Client: The target is GTP-dependent dephospho-CoA kinase from Thermoprotei: MREPVGILIEGEDFYEVARKVSSIIREDRSWCVGDLVVKTLIDIGFVPDVAIIDGKTLREKEIDIKPIEHIYRSYGEIFKIKNPSGHINLEIIDLIKKIVEIKRKTLILVDGEEDLLSLPVIAYAPDNEYVIYGLPGRGVIVIKINSFIREKVFKILEQMIPIAYDS

The starting nanobody, numbered sequentially, is: QVQLQESGGGLVQPGGSLRLSCAASGSTSGIVGMGWYRQVPGKERELVATIFSGGHTNFADSARGRFTISRGNAKNTVYLQMNNLKPEDTAVYYCWSLKMDVNLTETWGQGTQVTVSS

Modelled complex:
């Protein structure tokens, strides 16, 4: 049985977890999904190449999102998309493909749900780039994209995407 | 690990209804989707219906309009309401879950038999 290439980084100190994450990624392009993971990485001085957040968790914790927006506006691009609960659609996929071609730091602000967006990122971002997201109650997952996990994700997405286009 | 416990299968006449239930237990944090597949002996397992953490649902064409899928209040239980059942719906129905851990782990139940026969 082949093990996927992802790792789980656990710890009670979010900043120590973030430091471990940043040391694994080094200079490879990174896609970070989730409010708290993005915020924590930025707090320790690591700006993800692509950040995907919806702002809900930060608002619940009374943390201002504007400093994150300012960083990405200064370095590169900000995109806003709507993702009604649980939908994975062509607009999201097309945006990911566009971002693959952009060589600047990018922030995606999601109006809706962002927690499934790691799937289309794994499917459409290049091999050897990193995807980072939280596993609730456990820690942070770091995946180096490869053909094995991409194929697995494509099969999952095929079960989701066709219905979104017909409704 | 995630364990899935199915219930609700059985024998029903054409046009009847059944409600399948599946409860997830164990390491359920990180489950982003749950649902139902079915398998007729000698054929590949096929999608029936899925529901994801944001509420998005997906249905096979054969199930659309007759089946509904929902989650319980605690979100670790999924229900498949099957109405207007036909002999073609006879199969073993498997609960499925997707956890976005390092393996993108899919978990399958043991299956519950649904038989639609006059």
């Amino acid at each position: 049985m082949r093990e996927p290439v992802g790792i789980l980084i656990e710890g009670e100190d979010f900043y120590e977890v973030a430091r471990k994450v940043s040391s694994i990624i080094r200079e490879d392009r990174s896609w970070c999904v989730g409010d708290l993971v993005v915020k924590t990485l930025i707090d320790i001085g690591f700006v993800p190449d692509v950040a995907i957040i919806d702002g809900k968790t930060l608002r619940e914790k009374e943390i201002d999102i504007k400093p994150i927006e300012h960083i990405y506006r200064s370095y590169g691009e900000i995109f806003k998309i709507k993702n009604p609960s649980g939908h994975i659609n062509l607009e999201i996929i097309d945006l990911i493909k566009k971002i693959v071609e952009i060589k600047r730091k990018t922030l995606i602000l999601v109006d809706g749900e962002e927690d499934l967006l790691s799937l289309p990122v794994i499917a459409y971002a290049p091999d050897n780039e990193y995807v980072i997201y939280g596993l609730p109650g456990r820690g942070v997952i770091v995946i180096k994209i490869n053909s094995f996990i991409r194929e697995k994700v494509f099969k999952i997405l095929e079960q989701m995407i066709p219905i979104a286009y017909d409704s | 690990q995630v364990q899935l416990q199915e219930s609700g299968g059985g024998l029903v006449q054409p046009g009847g209804s059944l409600r399948l239930s599946c409860a997830a237990s164990g390491s359920t944090s990180g489950i982003v989707g749950m649902g139902w597949y079915r398998q007729v002996p000698g054929k590949e397992r096929e999608l029936v219906a899925t529901i994801f953490s944001g509420g998005h649902t997906n249905f096979a064409d054969s199930a659309r309009g007759r089946f509904t899928i929902s989650r319980g209040n605690a979100k670790n239980t999924v229900y498949l309401q099957m109405n207007n059942l036909k002999p073609e719906d006879t199969a073993v129905y498997y609960c499925w879950s997707l956890k976005m851990d390092v393996n993108l782990t899919e978990t399958w139940g043991q299956g519950t038999q649904v038989t639609v026969s006059s």

Consultant: The structures and binding effects here, however plausible, are computed rather than measured.

Client: The first step changes binder Ser29 to Gly and Val32 to Phe in CDR1. Ser29 hydrogen-bonds to the target's Pro136 backbone, and Val32 rests on its Leu116. Would that be expected to raise or lower binding?

Consultant: Lower it, most likely. Phe32 reaches target Asp115 as well as Leu116, but glycine loses the hydrogen bond, which may outweigh the added contact.

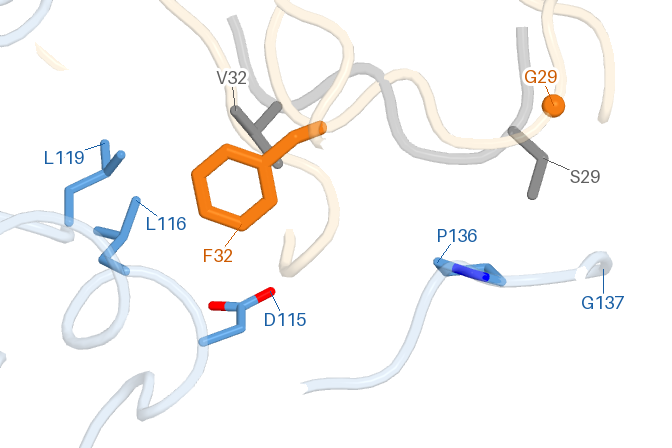
Val32 to Phe and Ser29 to Gly near target Leu116 and Pro136, with old side chains gray, new ones orange and target residues blue. Only one of the repeated predictions is pictured each time, with dashes for its possible hydrogen bonds; the discussion ignores those that don't recur across predictions.

Client: Take Ser53 to Tyr in CDR2 and Asp101 to Glu in CDR3. Ser53 hydrogen-bonds to target Asp115; Asp101 grazes target Tyr133, Leu135 and Ile141. Would you expect a destabilised complex?

Consultant: Yes, likely severely. No reliable binding mode emerges, so contacts cannot explain it.

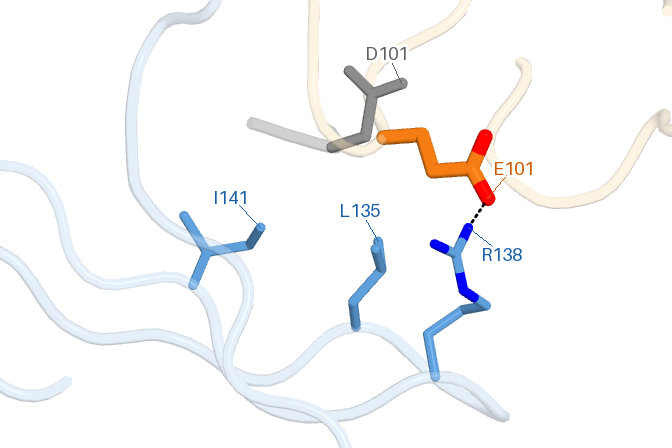
Asp101 to Glu near target Leu135, Arg138 and Ile141.

Client: Do His56 to Leu and Leu104 to Thr weaken or strengthen predicted binding? His56 lies against target Gly86 and His87; Leu104 contacts target Ile149 and Lys152.

Consultant: They are predicted to weaken it greatly. The binder cannot be placed reliably, leaving either mutation suspect.

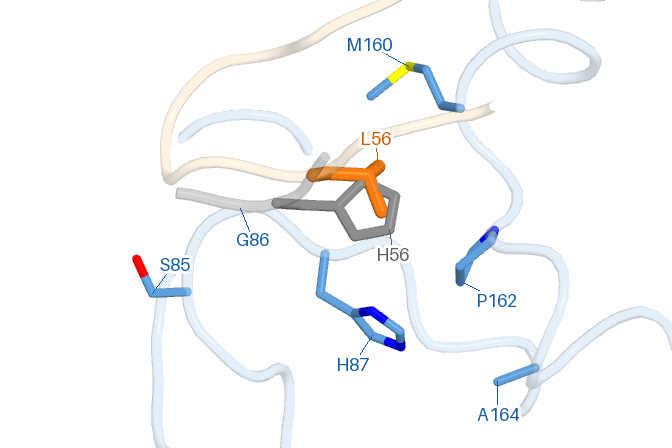
His56 to Leu near target Gly86 and His87.

Client: Would you keep or drop Gly30 to Trp with Val102 to Leu? Gly30 brushes target Leu135 and Pro136; Val102 sits against target Gly6, Ile7 and Leu8.

Consultant: Drop it; predicted binding suffers badly, with no trustworthy structure. Either larger side chain might crowd the interface.

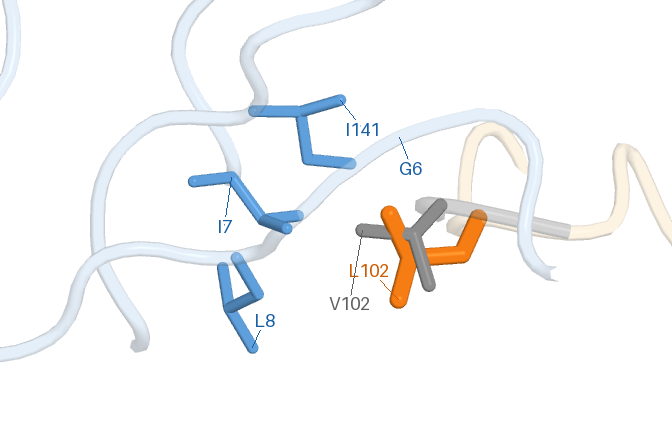
Val102 to Leu near target Gly6, Ile7 and Leu8.

Client: Would His56 to Asn and Leu104 to Gly, at those same contacts with target His87 and Ile149, be expected to raise or lower binding?

Consultant: Lower it sharply, most likely, with the pose again uncertain. Both pairs tried here remove Leu104, so its hydrophobic contact may matter.

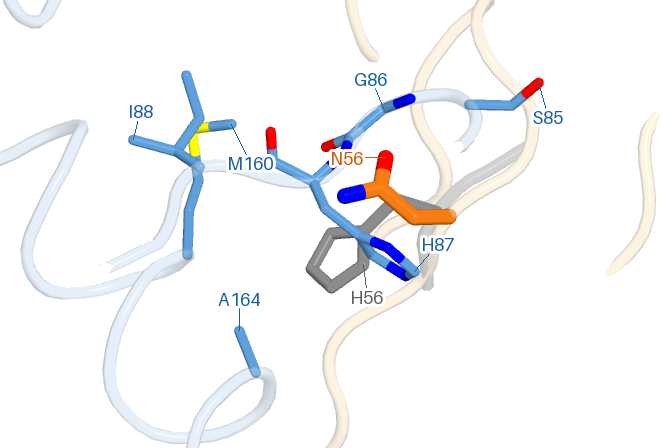
His56 to Asn, laid onto the earlier design's pose, near target Gly86 and His87.

Client: Would you expect Gly30 to Trp, near target Leu135, to destabilise the complex alongside Asn58 to Asp? Asn58 hydrogen-bonds to the target's Gln159 backbone.

Consultant: No, stability likely stays about the same. Trp30 meets target Leu8, Gly134, Arg138 and Ile141, perhaps offsetting the hydrogen bonds lost at binder positions 29 and 58. Since tryptophan can fit, Leu102 becomes the likelier earlier problem.

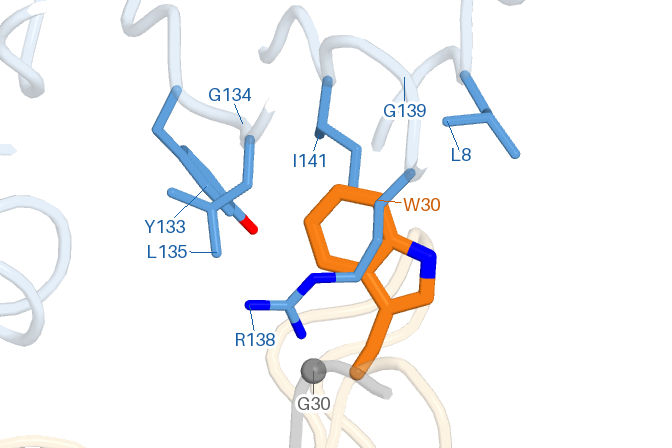
Gly30 to Trp near target Leu8, Arg138 and Ile141.

Client: Do Trp96 to Gly and Asp101 to Asn weaken or strengthen predicted binding? The old residues only skim target Gln159 and the Tyr133 patch, respectively.

Consultant: Neither; predicted binding is roughly steady, so the parent sequence is still the original. Both replacements remain loosely engaged, suggesting little depends on these swaps.

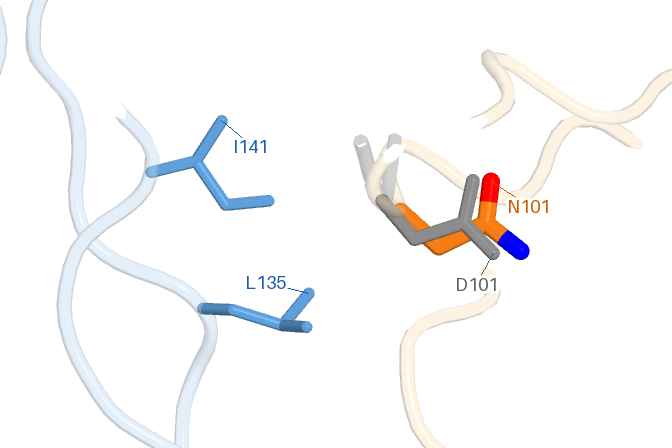
Asp101 to Asn near target Leu135 and Ile141.

Client: Keep or drop His56 to Gly with Val102 to Ala, where the old residues touch target Gly86 and His87, and Gly6 through Leu8?

Consultant: Keep it; predicted binding improves, making this the parent sequence. Gly56 makes little contact, while Ala102 forms a backbone-to-backbone hydrogen bond with target Gly6. A smaller side chain probably lets the chains approach, though either mutation could contribute.

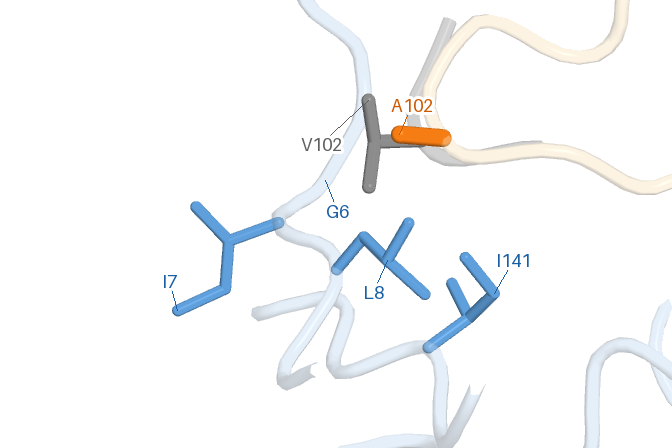
Val102 to Ala near target Gly6, Ile7 and Leu8.

Client: Would Gly55 to His and Asp101 to Glu be expected to raise or lower binding? Gly55 has no persistent contact, and Asp101 still skirts target Leu135.

Consultant: Lower it greatly, most likely, without a dependable pose. Glu101 has now featured in two pairs with this result, though never alone.

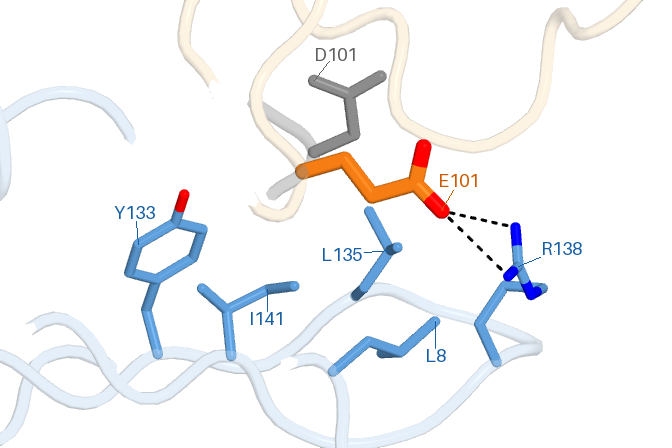
Asp101 to Glu near target Tyr133, Leu135 and Arg138.

Client: Would you expect Asn58 to Thr and Asp101 to Ser to destabilise the complex? Asn58 now hydrogen-bonds to target Gly86 and His87; Asp101 remains marginal.

Consultant: Yes, likely by a lot. Thr58 loses those bonds, and the backbone bond to target Tyr133 passes from binder Met100 to Ser101, suggesting that CDR3 shifts unfavorably.

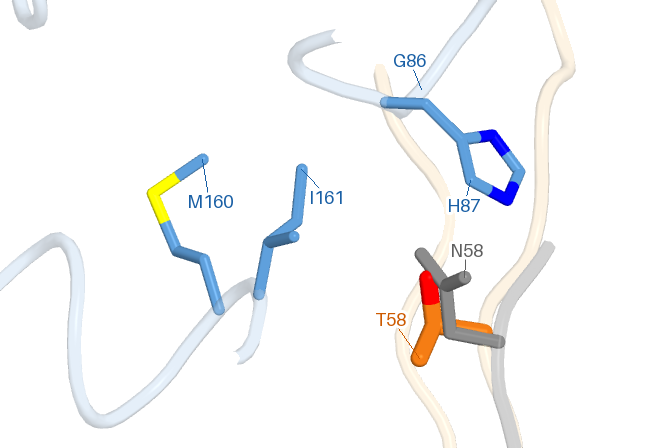
Asn58 to Thr near target Gly86 and His87.

Client: Do Asn103 to Gly and Leu104 to Tyr weaken or strengthen predicted binding? Asn103's backbone bonds to target Lys152; Leu104 now sits loosely near target Leu119 and Ile156.

Consultant: They are predicted to weaken it greatly. Tyr104 hydrogen-bonds to target Ser118 and contacts Leu119, while binder Met100 loses its Leu119 contact and Tyr133 bond. The tyrosine may displace it.

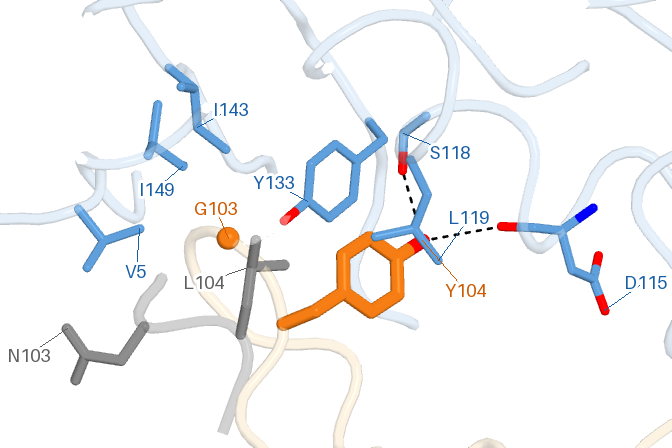
Leu104 to Tyr and Asn103 to Gly near target Ser118, Leu119 and Tyr133.

Client: Keep or drop Leu98 to Phe with Asn103 to Asp? Leu98 touches target Ile156, and Asn103 has that Lys152 bond.

Consultant: Keep it as the parent sequence; predicted binding improves. Phe98 spans target Leu119 and Ile156, while Asp103 retains the bond and adds a salt bridge to target Arg2. Fuller hydrophobic packing and charge pairing could both help.

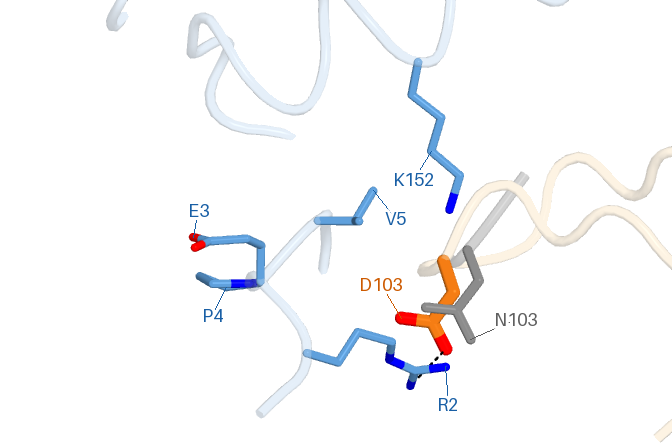
Asn103 to Asp near target Arg2 and Lys152.

Client: Would Met100 to Leu and Asp101 to Tyr be expected to raise or lower binding? Met100 nestles against target Leu119 and Tyr133, with Asp101 loosely alongside.

Consultant: Lower it sharply, most likely. Tyr101 gains contacts with target Leu8, Leu135 and Arg138, but Met100's backbone bond to Tyr133 again moves to position 101, and binder Ser29 releases Pro136. Extra contacts apparently cannot compensate.

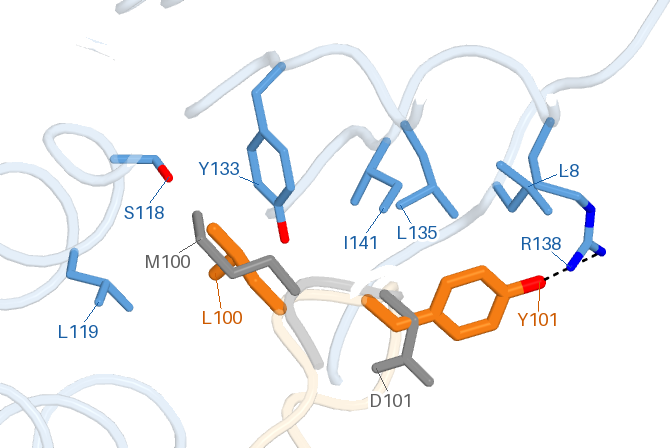
Met100 to Leu and Asp101 to Tyr near target Leu119, Tyr133 and Arg138.

Client: Would you expect reverting Phe98 to Leu and Ala102 to Val to destabilise the complex? They currently engage target Leu119 and Ile156, and Gly6 and Ile7.

Consultant: Yes, it is likely destabilised. Leu98 loses Leu119, and Val102 touches more residues but forfeits the Gly6 bond, consistent with a need for close backbone approach.

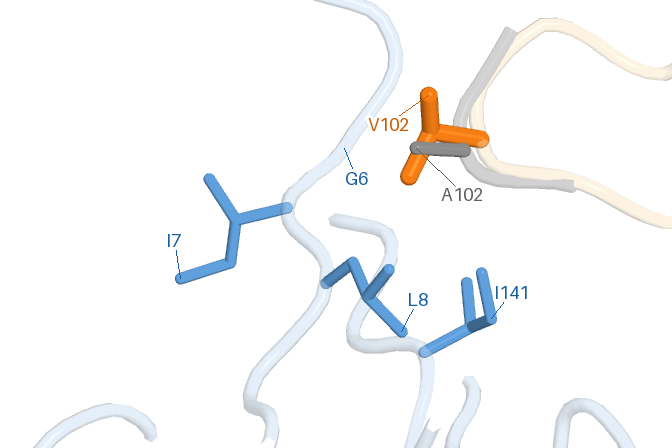
Ala102 to Val near target Gly6, Ile7 and Ile141.

Client: Does Thr50 to Asn in CDR2 weaken or strengthen predicted binding? Thr50 hydrogen-bonds to the target's Gln159 backbone.

Consultant: It strengthens predicted binding and joins the parent sequence. Asn50 bonds to the target's Met160 backbone, binder Tyr37 takes over Gln159's backbone, and binder Gly54 and Gly55 bond to target Ser85. The longer amide seems to seat CDR2 better.

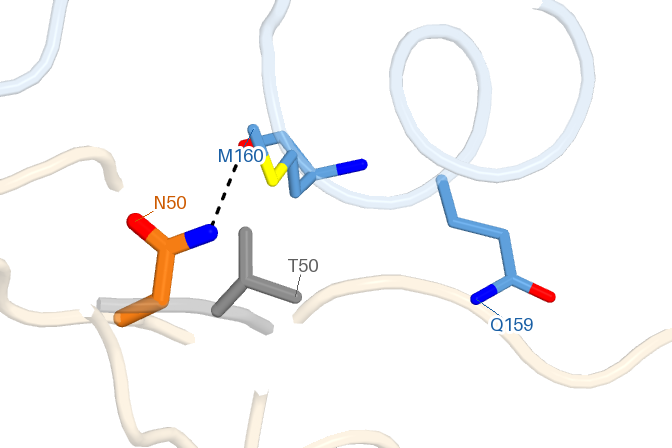
Thr50 to Asn near target Gln159 and Met160.

Client: Keep or drop Asn50 to Val with Met100 to Val? Asn50 holds target Met160; Met100 touches target Leu116, Leu119 and Tyr133.

Consultant: Drop it; predicted binding suffers heavily. Val50's side chain cannot hydrogen-bond, and the bonds gained with Asn50 disappear. Val100, probably too short, touches only Tyr133.

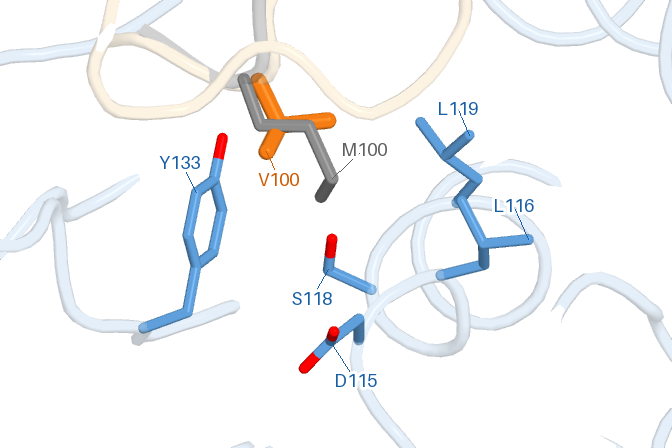
Met100 to Val near target Leu116, Leu119 and Tyr133.

Client: Would Asn58 to Phe and Phe98 to Leu be expected to raise or lower binding? Asn58 bonds to the target's Gly86 backbone; Phe98 covers target Leu119, Ile156 and Met160.

Consultant: Neither; it likely changes little, and the parent sequence stays. Phe58 settles on target Ile161 and Pro162, perhaps balancing the lost bond and Leu98's reduced reach.

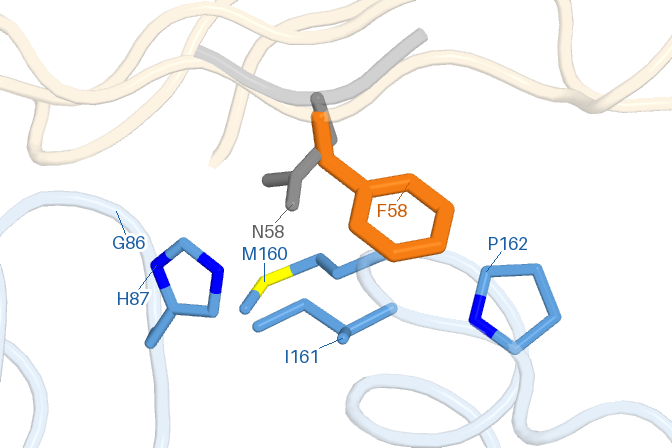
Asn58 to Phe near target Ile161 and Pro162.

Client: Would you expect Phe52 to Met to destabilise the complex? Phe52 contacts target Gly86, Leu116, Met160 and Ile161.

Consultant: No, stability likely stays about the same, so Phe52 remains. Methionine keeps Gly86 and Met160, which apparently suffices.

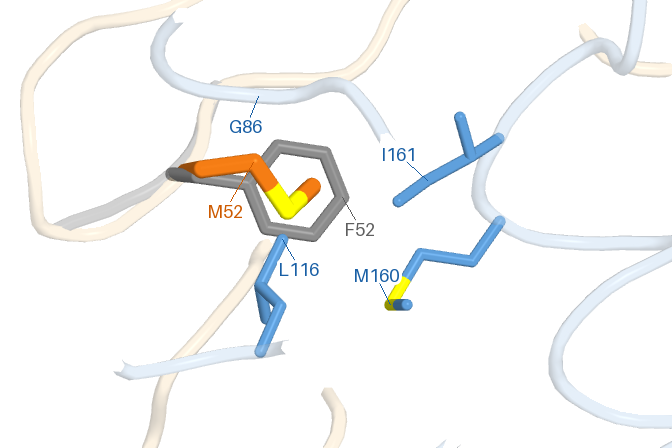
Phe52 to Met near target Gly86, Leu116 and Met160.

Client: Which design is best overall?

Consultant: The one carrying Thr50 to Asn, His56 to Gly, Leu98 to Phe, Val102 to Ala and Asn103 to Asp. It is predicted to bind far better than the start: QVQLQESGGGLVQPGGSLRLSCAASGSTSGIVGMGWYRQVPGKERELVANIFSGGGTNFADSARGRFTISRGNAKNTVYLQMNNLKPEDTAVYYCWSFKMDADLTETWGQGTQVTVSS

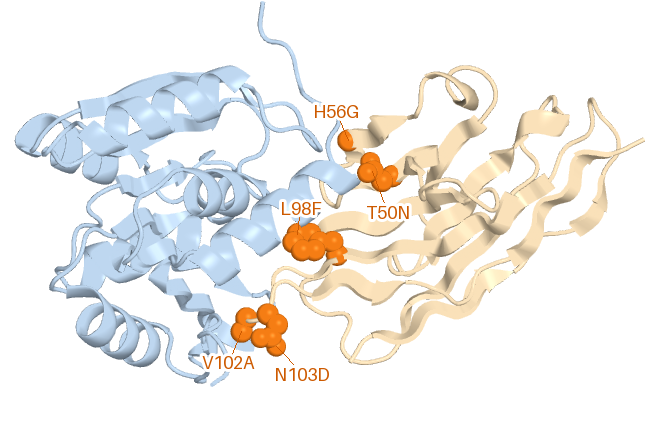
The final complex, target pale blue and binder pale orange, with side chains that differ from the start as orange spheres.

Client: What does this target want from a binder?

Consultant: The predictions favor hydrophobic coverage of target Leu116, Leu119, Tyr133, Ile156 and Met160, supplied by binder Met100, Phe98 and either Phe or Met at 52. Around that, they favor hydrogen bonds to the target's backbone: Ala102 to Gly6, Ser29 to Pro136, Tyr37 to Gln159 and Asn50 to Met160. Asn50 is the only gain traced to a single mutation.

They also favor a compact CDR2 beside target Ser85, with glycine at 56, and tolerate Asp103, whose salt bridge does not persist in the final model. Judging from paired mutations, they disfavor Leu or Val at 100, anything larger than alanine at 102, replacing Leu104, and Glu, Ser or Tyr at 101. Above all, they discourage adding contacts at the cost of the bond from binder Met100's backbone to target Tyr133.